A binder to this site on a VRR-NUC domain-containing protein faces a mixed chemical problem. Two helices and a short strand present methionines, valines and a tyrosine among many charged groups, so covering the nonpolar surface means accommodating the charges beside it. The binder was a nanobody, varied one mutation at a time, with each variant compared against the template, the best design up to that point. All structures and binding effects described here were inferred by computation, not observed.

Target sequence: MDEESRIERHLRVSVKKMGGMAVKFTSPGLDGVPDRIVLLPGRKIAFVELKAPGKKPRPLQEKRMRQLMSLGFPVYVIDGVEQIGGVLDEICAT

Starting nanobody: QVQLVESGGGLVQAGGSLRLSCAASGSLSIIQTMGWYRQAPGKQRELVAAIFQRGSIHYADSVKGRFTLSRDNAKNTVYLQMNSLKPEDTAVYYCNVNTLRRYWGQGTQVTVSS

Residues are numbered sequentially along each chain, without an antibody numbering scheme. Mutations always refer to the binder.

## Variant 1: L100->I

The grip of the L100->I variant on the target was predicted to loosen. In the template, L100 of the CDR3 loop lay against target residues E62, M65, R66, M69 and V77. The variant could not be placed reliably, so its contacts were unknown. Isoleucine is as nonpolar as leucine but branches closer to the backbone, which suggested that shape mattered here.

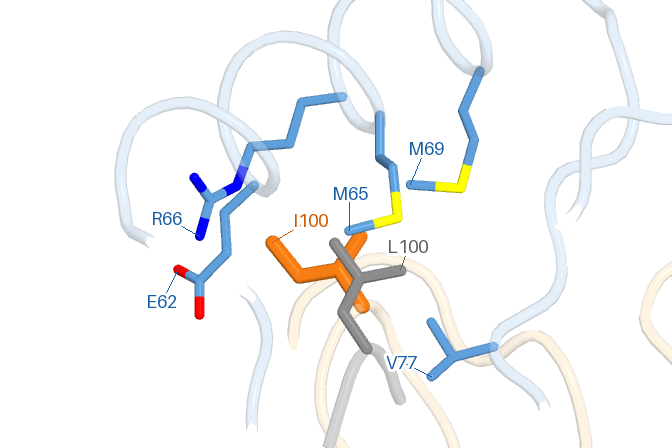
L100->I beside target E62, M65, R66, M69 and V77, with the old side chain in gray, the new one in orange and target residues in blue. Each close-up shows one of several predicted models, with close polar atoms joined by dashes; the description keeps to bonds found in a majority of the models.

## Variant 2: R102->K

Once R102->K was made, the modelled interaction was undermined. R102, in CDR3, had formed salt bridges with target D79 and E82 and a hydrogen bond with Q83. Lysine held on to D79 alone. The charge was conserved, but a single amino group apparently could not span these partners as arginine's broad guanidinium group had.

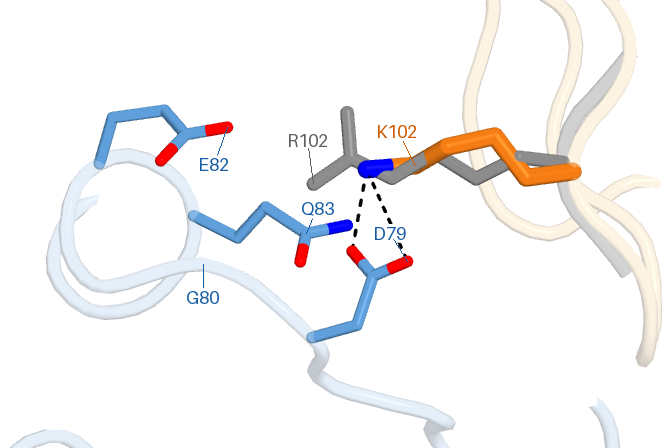
R102->K with target D79, G80, E82 and Q83.

## Variant 3: Q53->F

For Q53->F, the binding prediction was weaker than for the template. Q53, in CDR2, had only grazed target E90, and the variant yielded no dependable pose. With so little contact to lose, the original interactions did not account for the decline.

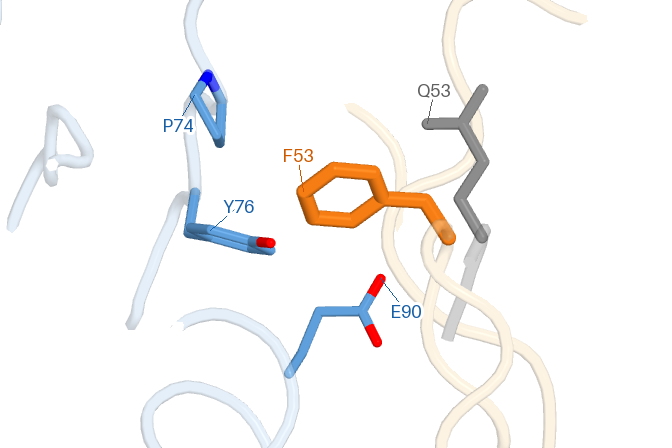
Q53->F laid onto the template's pose, with target P74, Y76 and E90.

## Variant 4: R101->V

Put simply, R101->V was expected to make the binder stick less tightly. R101, in CDR3, had a salt bridge with target E62 but also lay against the similarly charged K56. Valine still touched K56, removing both the repulsion and the salt bridge. Binder Y37 lost its hydrogen bond to target E82 and L100 its contact with R66, while Q53 gained a backbone hydrogen bond to E90. The losses seemed to outweigh the relief.

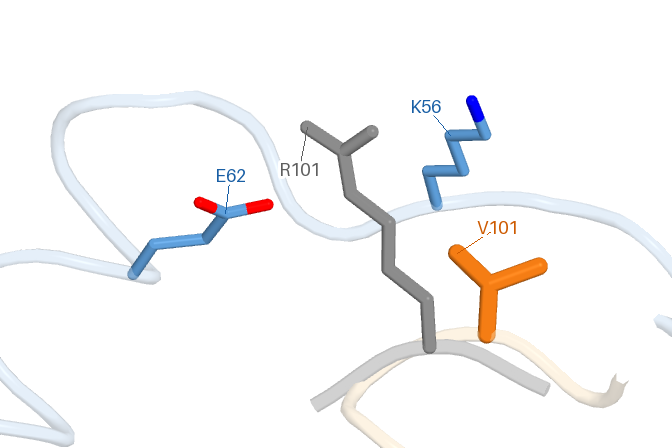
R101->V with target K56 and E62.

## Variant 5: L100->Q

The computed estimate was that L100->Q weakened binding severely. No reliable pose emerged. Leucine had covered target M65, M69 and V77, and a polar amide would probably pay a high price for shedding water among those nonpolar side chains.

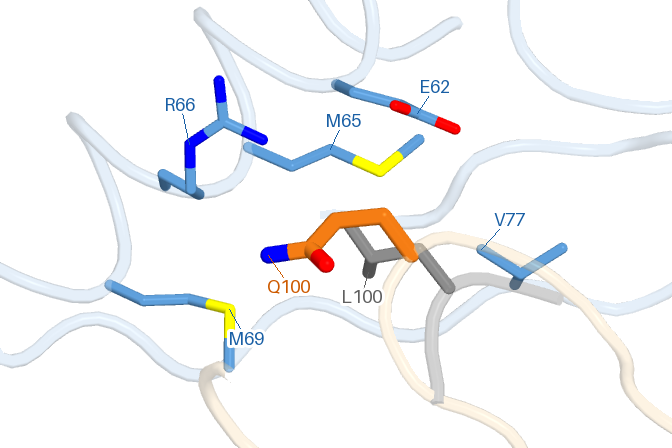
L100->Q with target E62, M65, R66, M69 and V77.

## Variant 6: L100->Y

Predicted affinity was compromised by L100->Y. Tyrosine retained leucine's contacts with target E62, M65 and V77 and reached P57, but gave up R66 and M69. Its hydroxyl found no hydrogen-bond partner on the target and may have kept the ring from settling against the helix.

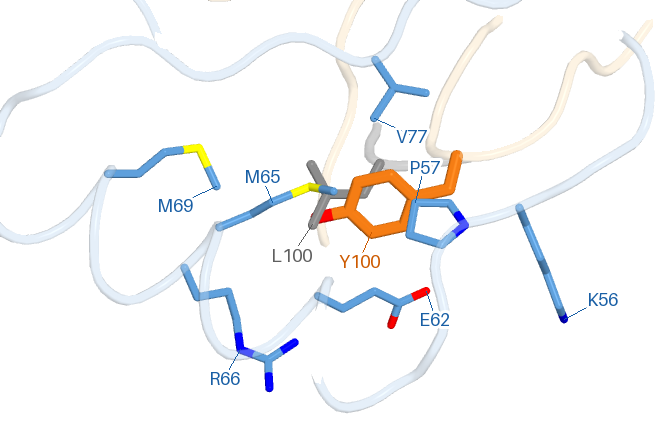
L100->Y with target K56, P57, E62, M65, R66, M69 and V77.

## Variant 7: Q32->L

With Q32->L, the modelled grip slackened. Q32, in CDR1, had rested against target Y76 and hydrogen-bonded to the backbone of V77. Leucine merely touched V77, and binder H58 lost contact with target G85. An exposed strand backbone favors polar partners, a role that a hydrocarbon side chain cannot fill.

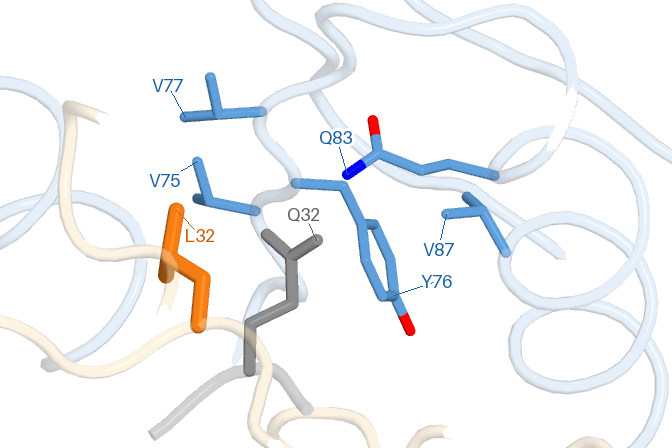
Q32->L with target V75, Y76, V77, Q83 and V87.

## Variant 8: R54->I

After R54->I, the predicted interaction was badly undermined. R54, in CDR2, had lain along target E90 and T94, with a backbone hydrogen bond to E90. The variant had no trustworthy pose. Isoleucine's branching may have strained the loop, although no contacts were available to confirm this.

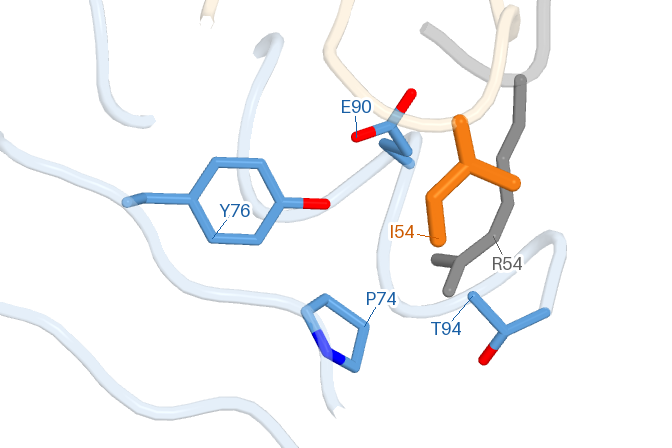
R54->I with target P74, Y76, E90 and T94.

## Variant 9: F52->N

Binding was predicted to be weaker with F52->N. The ring of F52, in CDR2, had covered target Y76, G86, V87 and E90, whereas asparagine only brushed A93 and T94 in a shifted pose. Binder Q32 met target M69 and P74, and T33 hydrogen-bonded to E90, but framework residues Y37 and L47 let go of target E82. The ring had probably anchored the whole binder, lying close to the helix where glycine left room.

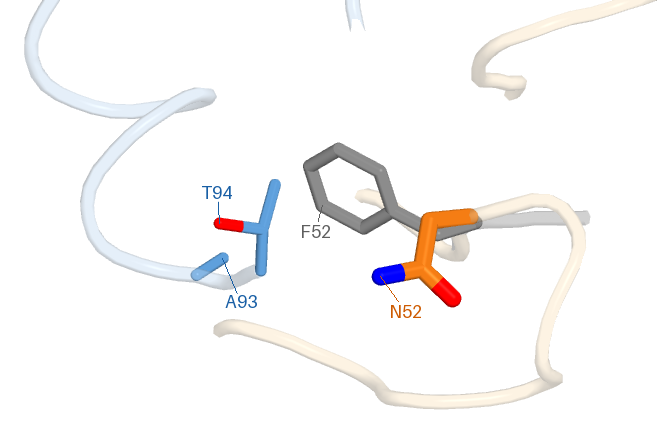
F52->N with target A93 and T94, the old binder laid onto the new pose.

## Variant 10: I30->Y

In short, I30->Y was expected to make the binder stick more tightly. I30, in CDR1, had touched target R66 and M69. Tyrosine gave up R66, kept M69 and added a hydrogen bond to the backbone of V75. It seemed to suit this boundary between helix and strand, offering a ring to the methionine and a hydroxyl to the backbone. This variant became the template.

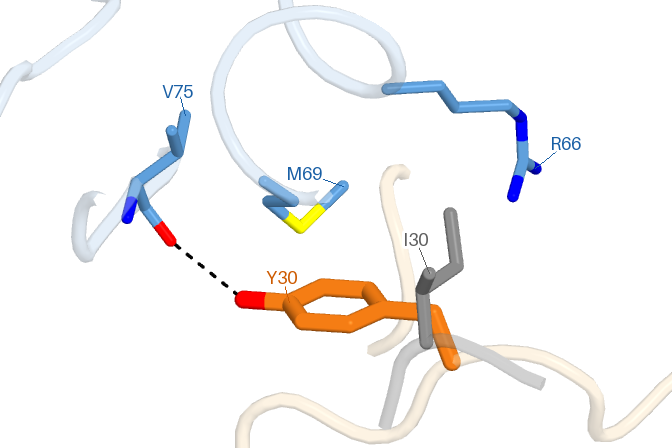
I30->Y with target R66, M69 and V75.

## Variant 11: R102->S

The models suggested that R102->S weakened binding. Serine hydrogen-bonded to target D79 but lacked arginine's salt bridges and its bond to Q83. Binder R45 and R54 gained salt bridges with target E82 and E90, respectively, while Y37 lost its hydrogen bond to E82 and L47 its contact there. As with lysine, holding D79 alone appeared insufficient.

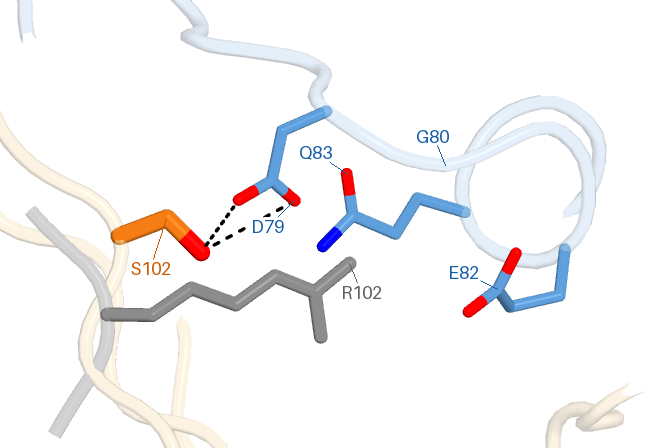
R102->S with target D79, G80, E82 and Q83.

## Variant 12: R54->N

R54->N lowered the predicted affinity. In this template R54 touched target T94, whereas asparagine made no lasting contact and the pose moved. Binder Y37 and L47 left target E82, Y37 bonded to E90 instead, and Q32 engaged V75. The small local loss did not readily explain so broad a rearrangement.

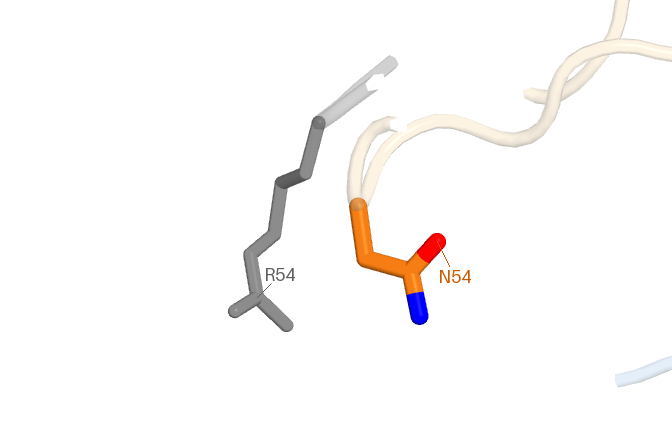
R54->N with the old binder laid onto the new pose and no target residue near enough to be drawn.

## Variant 13: L100->F

The L100->F variant was computed to grip the target more tightly. Leucine in this template touched target E62, M65 and R66, and phenylalanine kept these while adding P57 and M69. A flat, nonpolar ring suits methionine and proline surfaces. The contrast with tyrosine suggested that the hydroxyl had been a liability, though the two were tested on different templates. L100->F was carried forward alongside I30->Y.

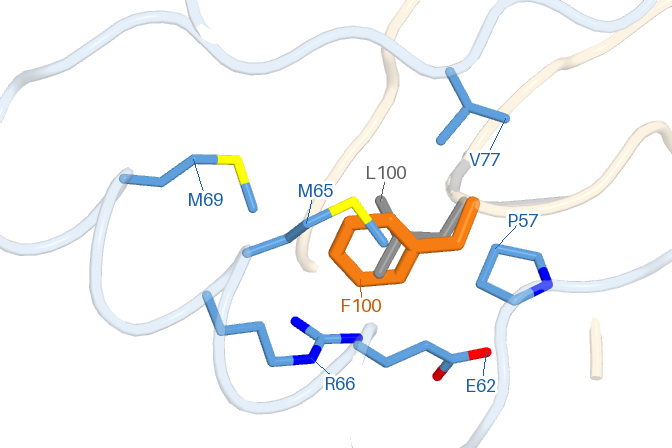
L100->F with target P57, E62, M65, R66, M69 and V77.

## Variant 14: S29->T

With S29->T in place, the predicted interaction was essentially preserved. S29, in CDR1, had hydrogen-bonded to target R66, while threonine made no persistent contact. That bond seemed to be worth little, as is common where water competes for both partners. The template kept serine.

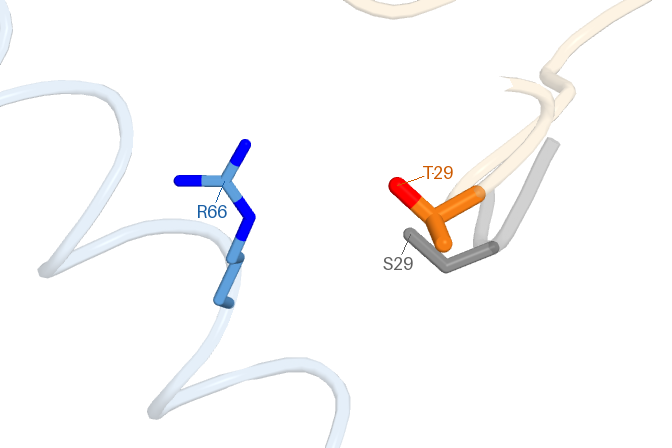
S29->T with target R66.

## Variant 15: N98->F

For N98->F, the binding prediction improved on the template. N98, in CDR3, had scarcely reached target Q83. Phenylalanine lay against V77, D79 and Q83, while binder R102 gave up some contact with Q83 but kept its hydrogen bond. The ring probably filled an underused space over the valine and its neighbors. This mutation joined the template.

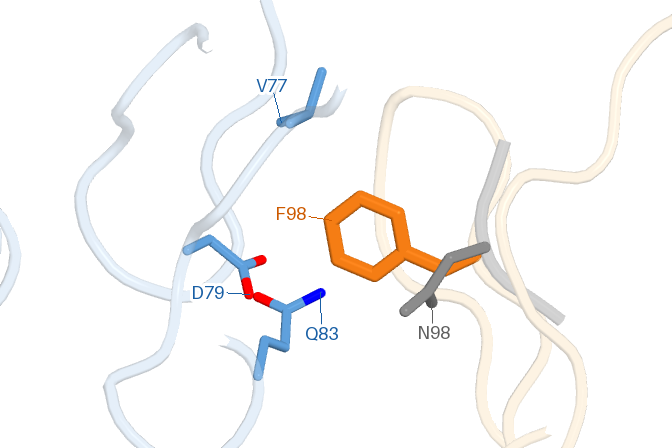
N98->F with target V77, D79 and Q83.

## Variant 16: F98->W

Put simply, F98->W was expected to make the binder stick far less tightly. Tryptophan kept target V77 and D79 but lost Q83. Binder S29 also lost its bond to target R66, and S56 gained contact with E90. These modest changes did not fully explain so large a drop, but the indole may have been too bulky for the space.

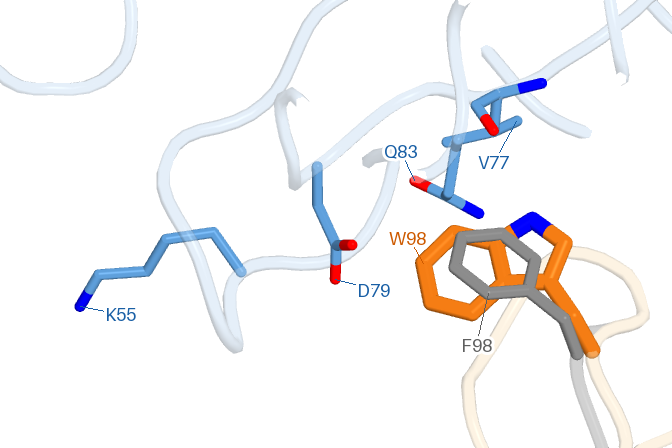
F98->W with target K55, V77, D79 and Q83.

## Variant 17: F100->T

By the computed estimate, F100->T weakened binding. Threonine touched target P57 and V77 and hydrogen-bonded to E62, but abandoned M65, R66 and M69. The bond from binder S29 to R66 also disappeared. The new polar contact apparently could not repay the uncovering of the methionines.

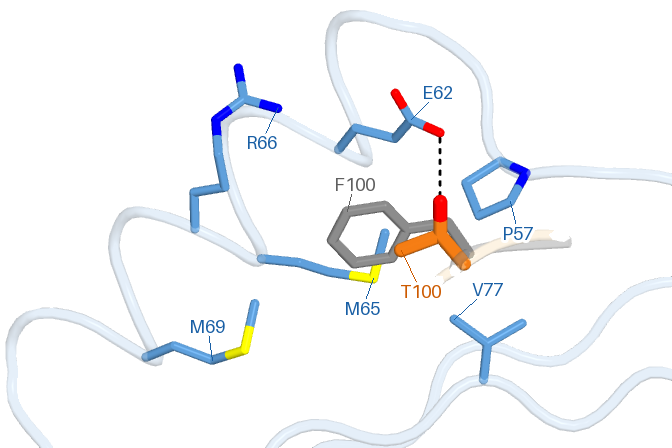
F100->T with target P57, E62, M65, R66, M69 and V77.

## Variant 18: R54->G

Predicted affinity was about unaltered by R54->G. Arginine had rested against target E90 and T94, and glycine only skimmed E90, so the long charged side chain appeared dispensable. The penalties for isoleucine and asparagine on earlier templates may therefore have arisen from what those residues imposed on the loop. The template retained arginine.

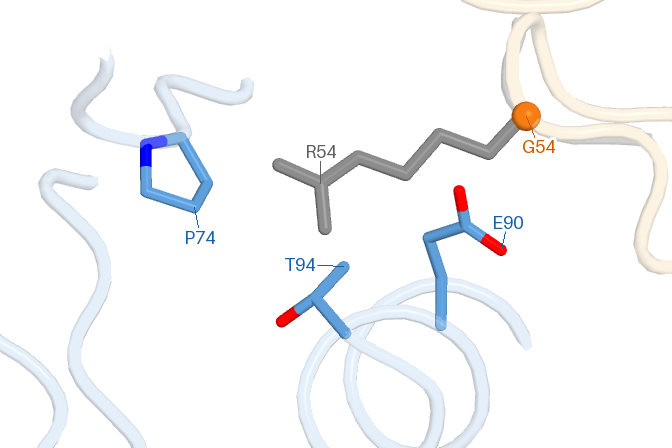
R54->G with target P74, E90 and T94.

## Variant 19: F100->A

The modelled grip loosened with F100->A. Alanine touched target P57 and V77 but lost E62, M65, R66 and M69, and binder S29 again lost its bond to R66. A methyl group was nonpolar but presumably too short to reach the helix. The template was kept.

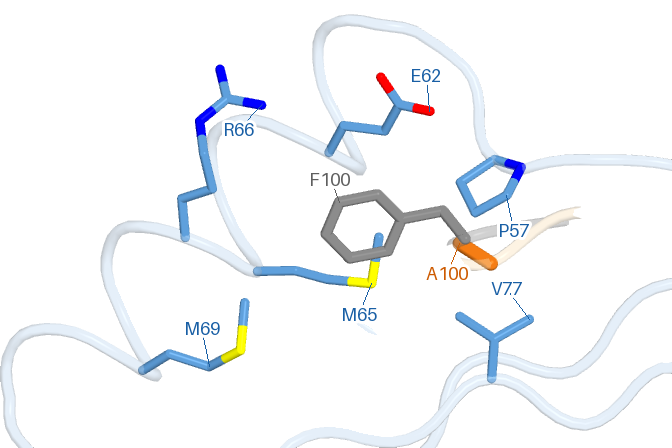
F100->A with target P57, E62, M65, R66, M69 and V77.

## The resulting design

The best design overall carried I30->Y + N98->F + L100->F. It had a confidently modelled interface and was predicted to bind far better than the starting nanobody.

Final sequence: QVQLVESGGGLVQAGGSLRLSCAASGSLSYIQTMGWYRQAPGKQRELVAAIFQRGSIHYADSVKGRFTLSRDNAKNTVYLQMNSLKPEDTAVYYCNVFTFRRYWGQGTQVTVSS

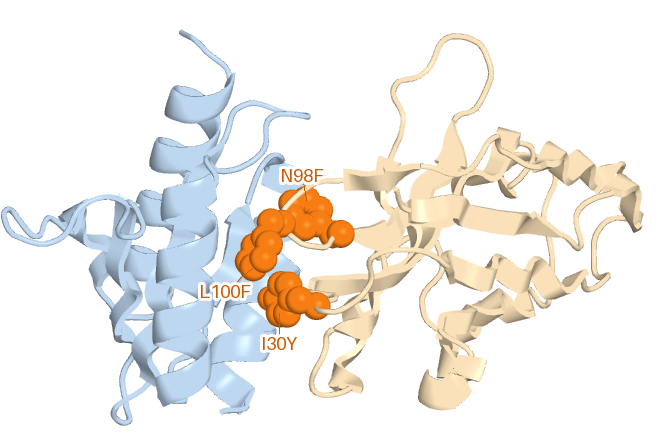
The whole final complex, with the target in pale blue, the binder in pale orange and the side chains that differ from the start as orange spheres.

## What the target asked of a binder

The predictions favored well-fitted aromatic rings on the target's nonpolar patches. Phenylalanine served at binder position 100 over target P57, M65 and M69, at 98 over V77 and the adjacent D79 and Q83, and at 52 over Y76, G86 and V87.

Around these rings, the models favored specific polar partners. Binder Y30 and Q32 offered side chains able to hydrogen-bond to the target's strand backbone, and R102 linked target D79, E82 and Q83. Framework Y37 and L47 held target E82, a contact disrupted in several variants predicted to bind less well. Arginine was preferred to valine at 101 despite the nearby target K56, whereas position 29 tolerated threonine and position 54 tolerated glycine.

The predictions disfavored small, polar or beta-branched residues at 100, as well as tyrosine there. They also argued against tryptophan at 98, phenylalanine at 53, asparagine at 52, leucine at 32, isoleucine or asparagine at 54, and lysine or serine at 102. Added bulk was favored only where its shape and polarity matched the surface beneath it.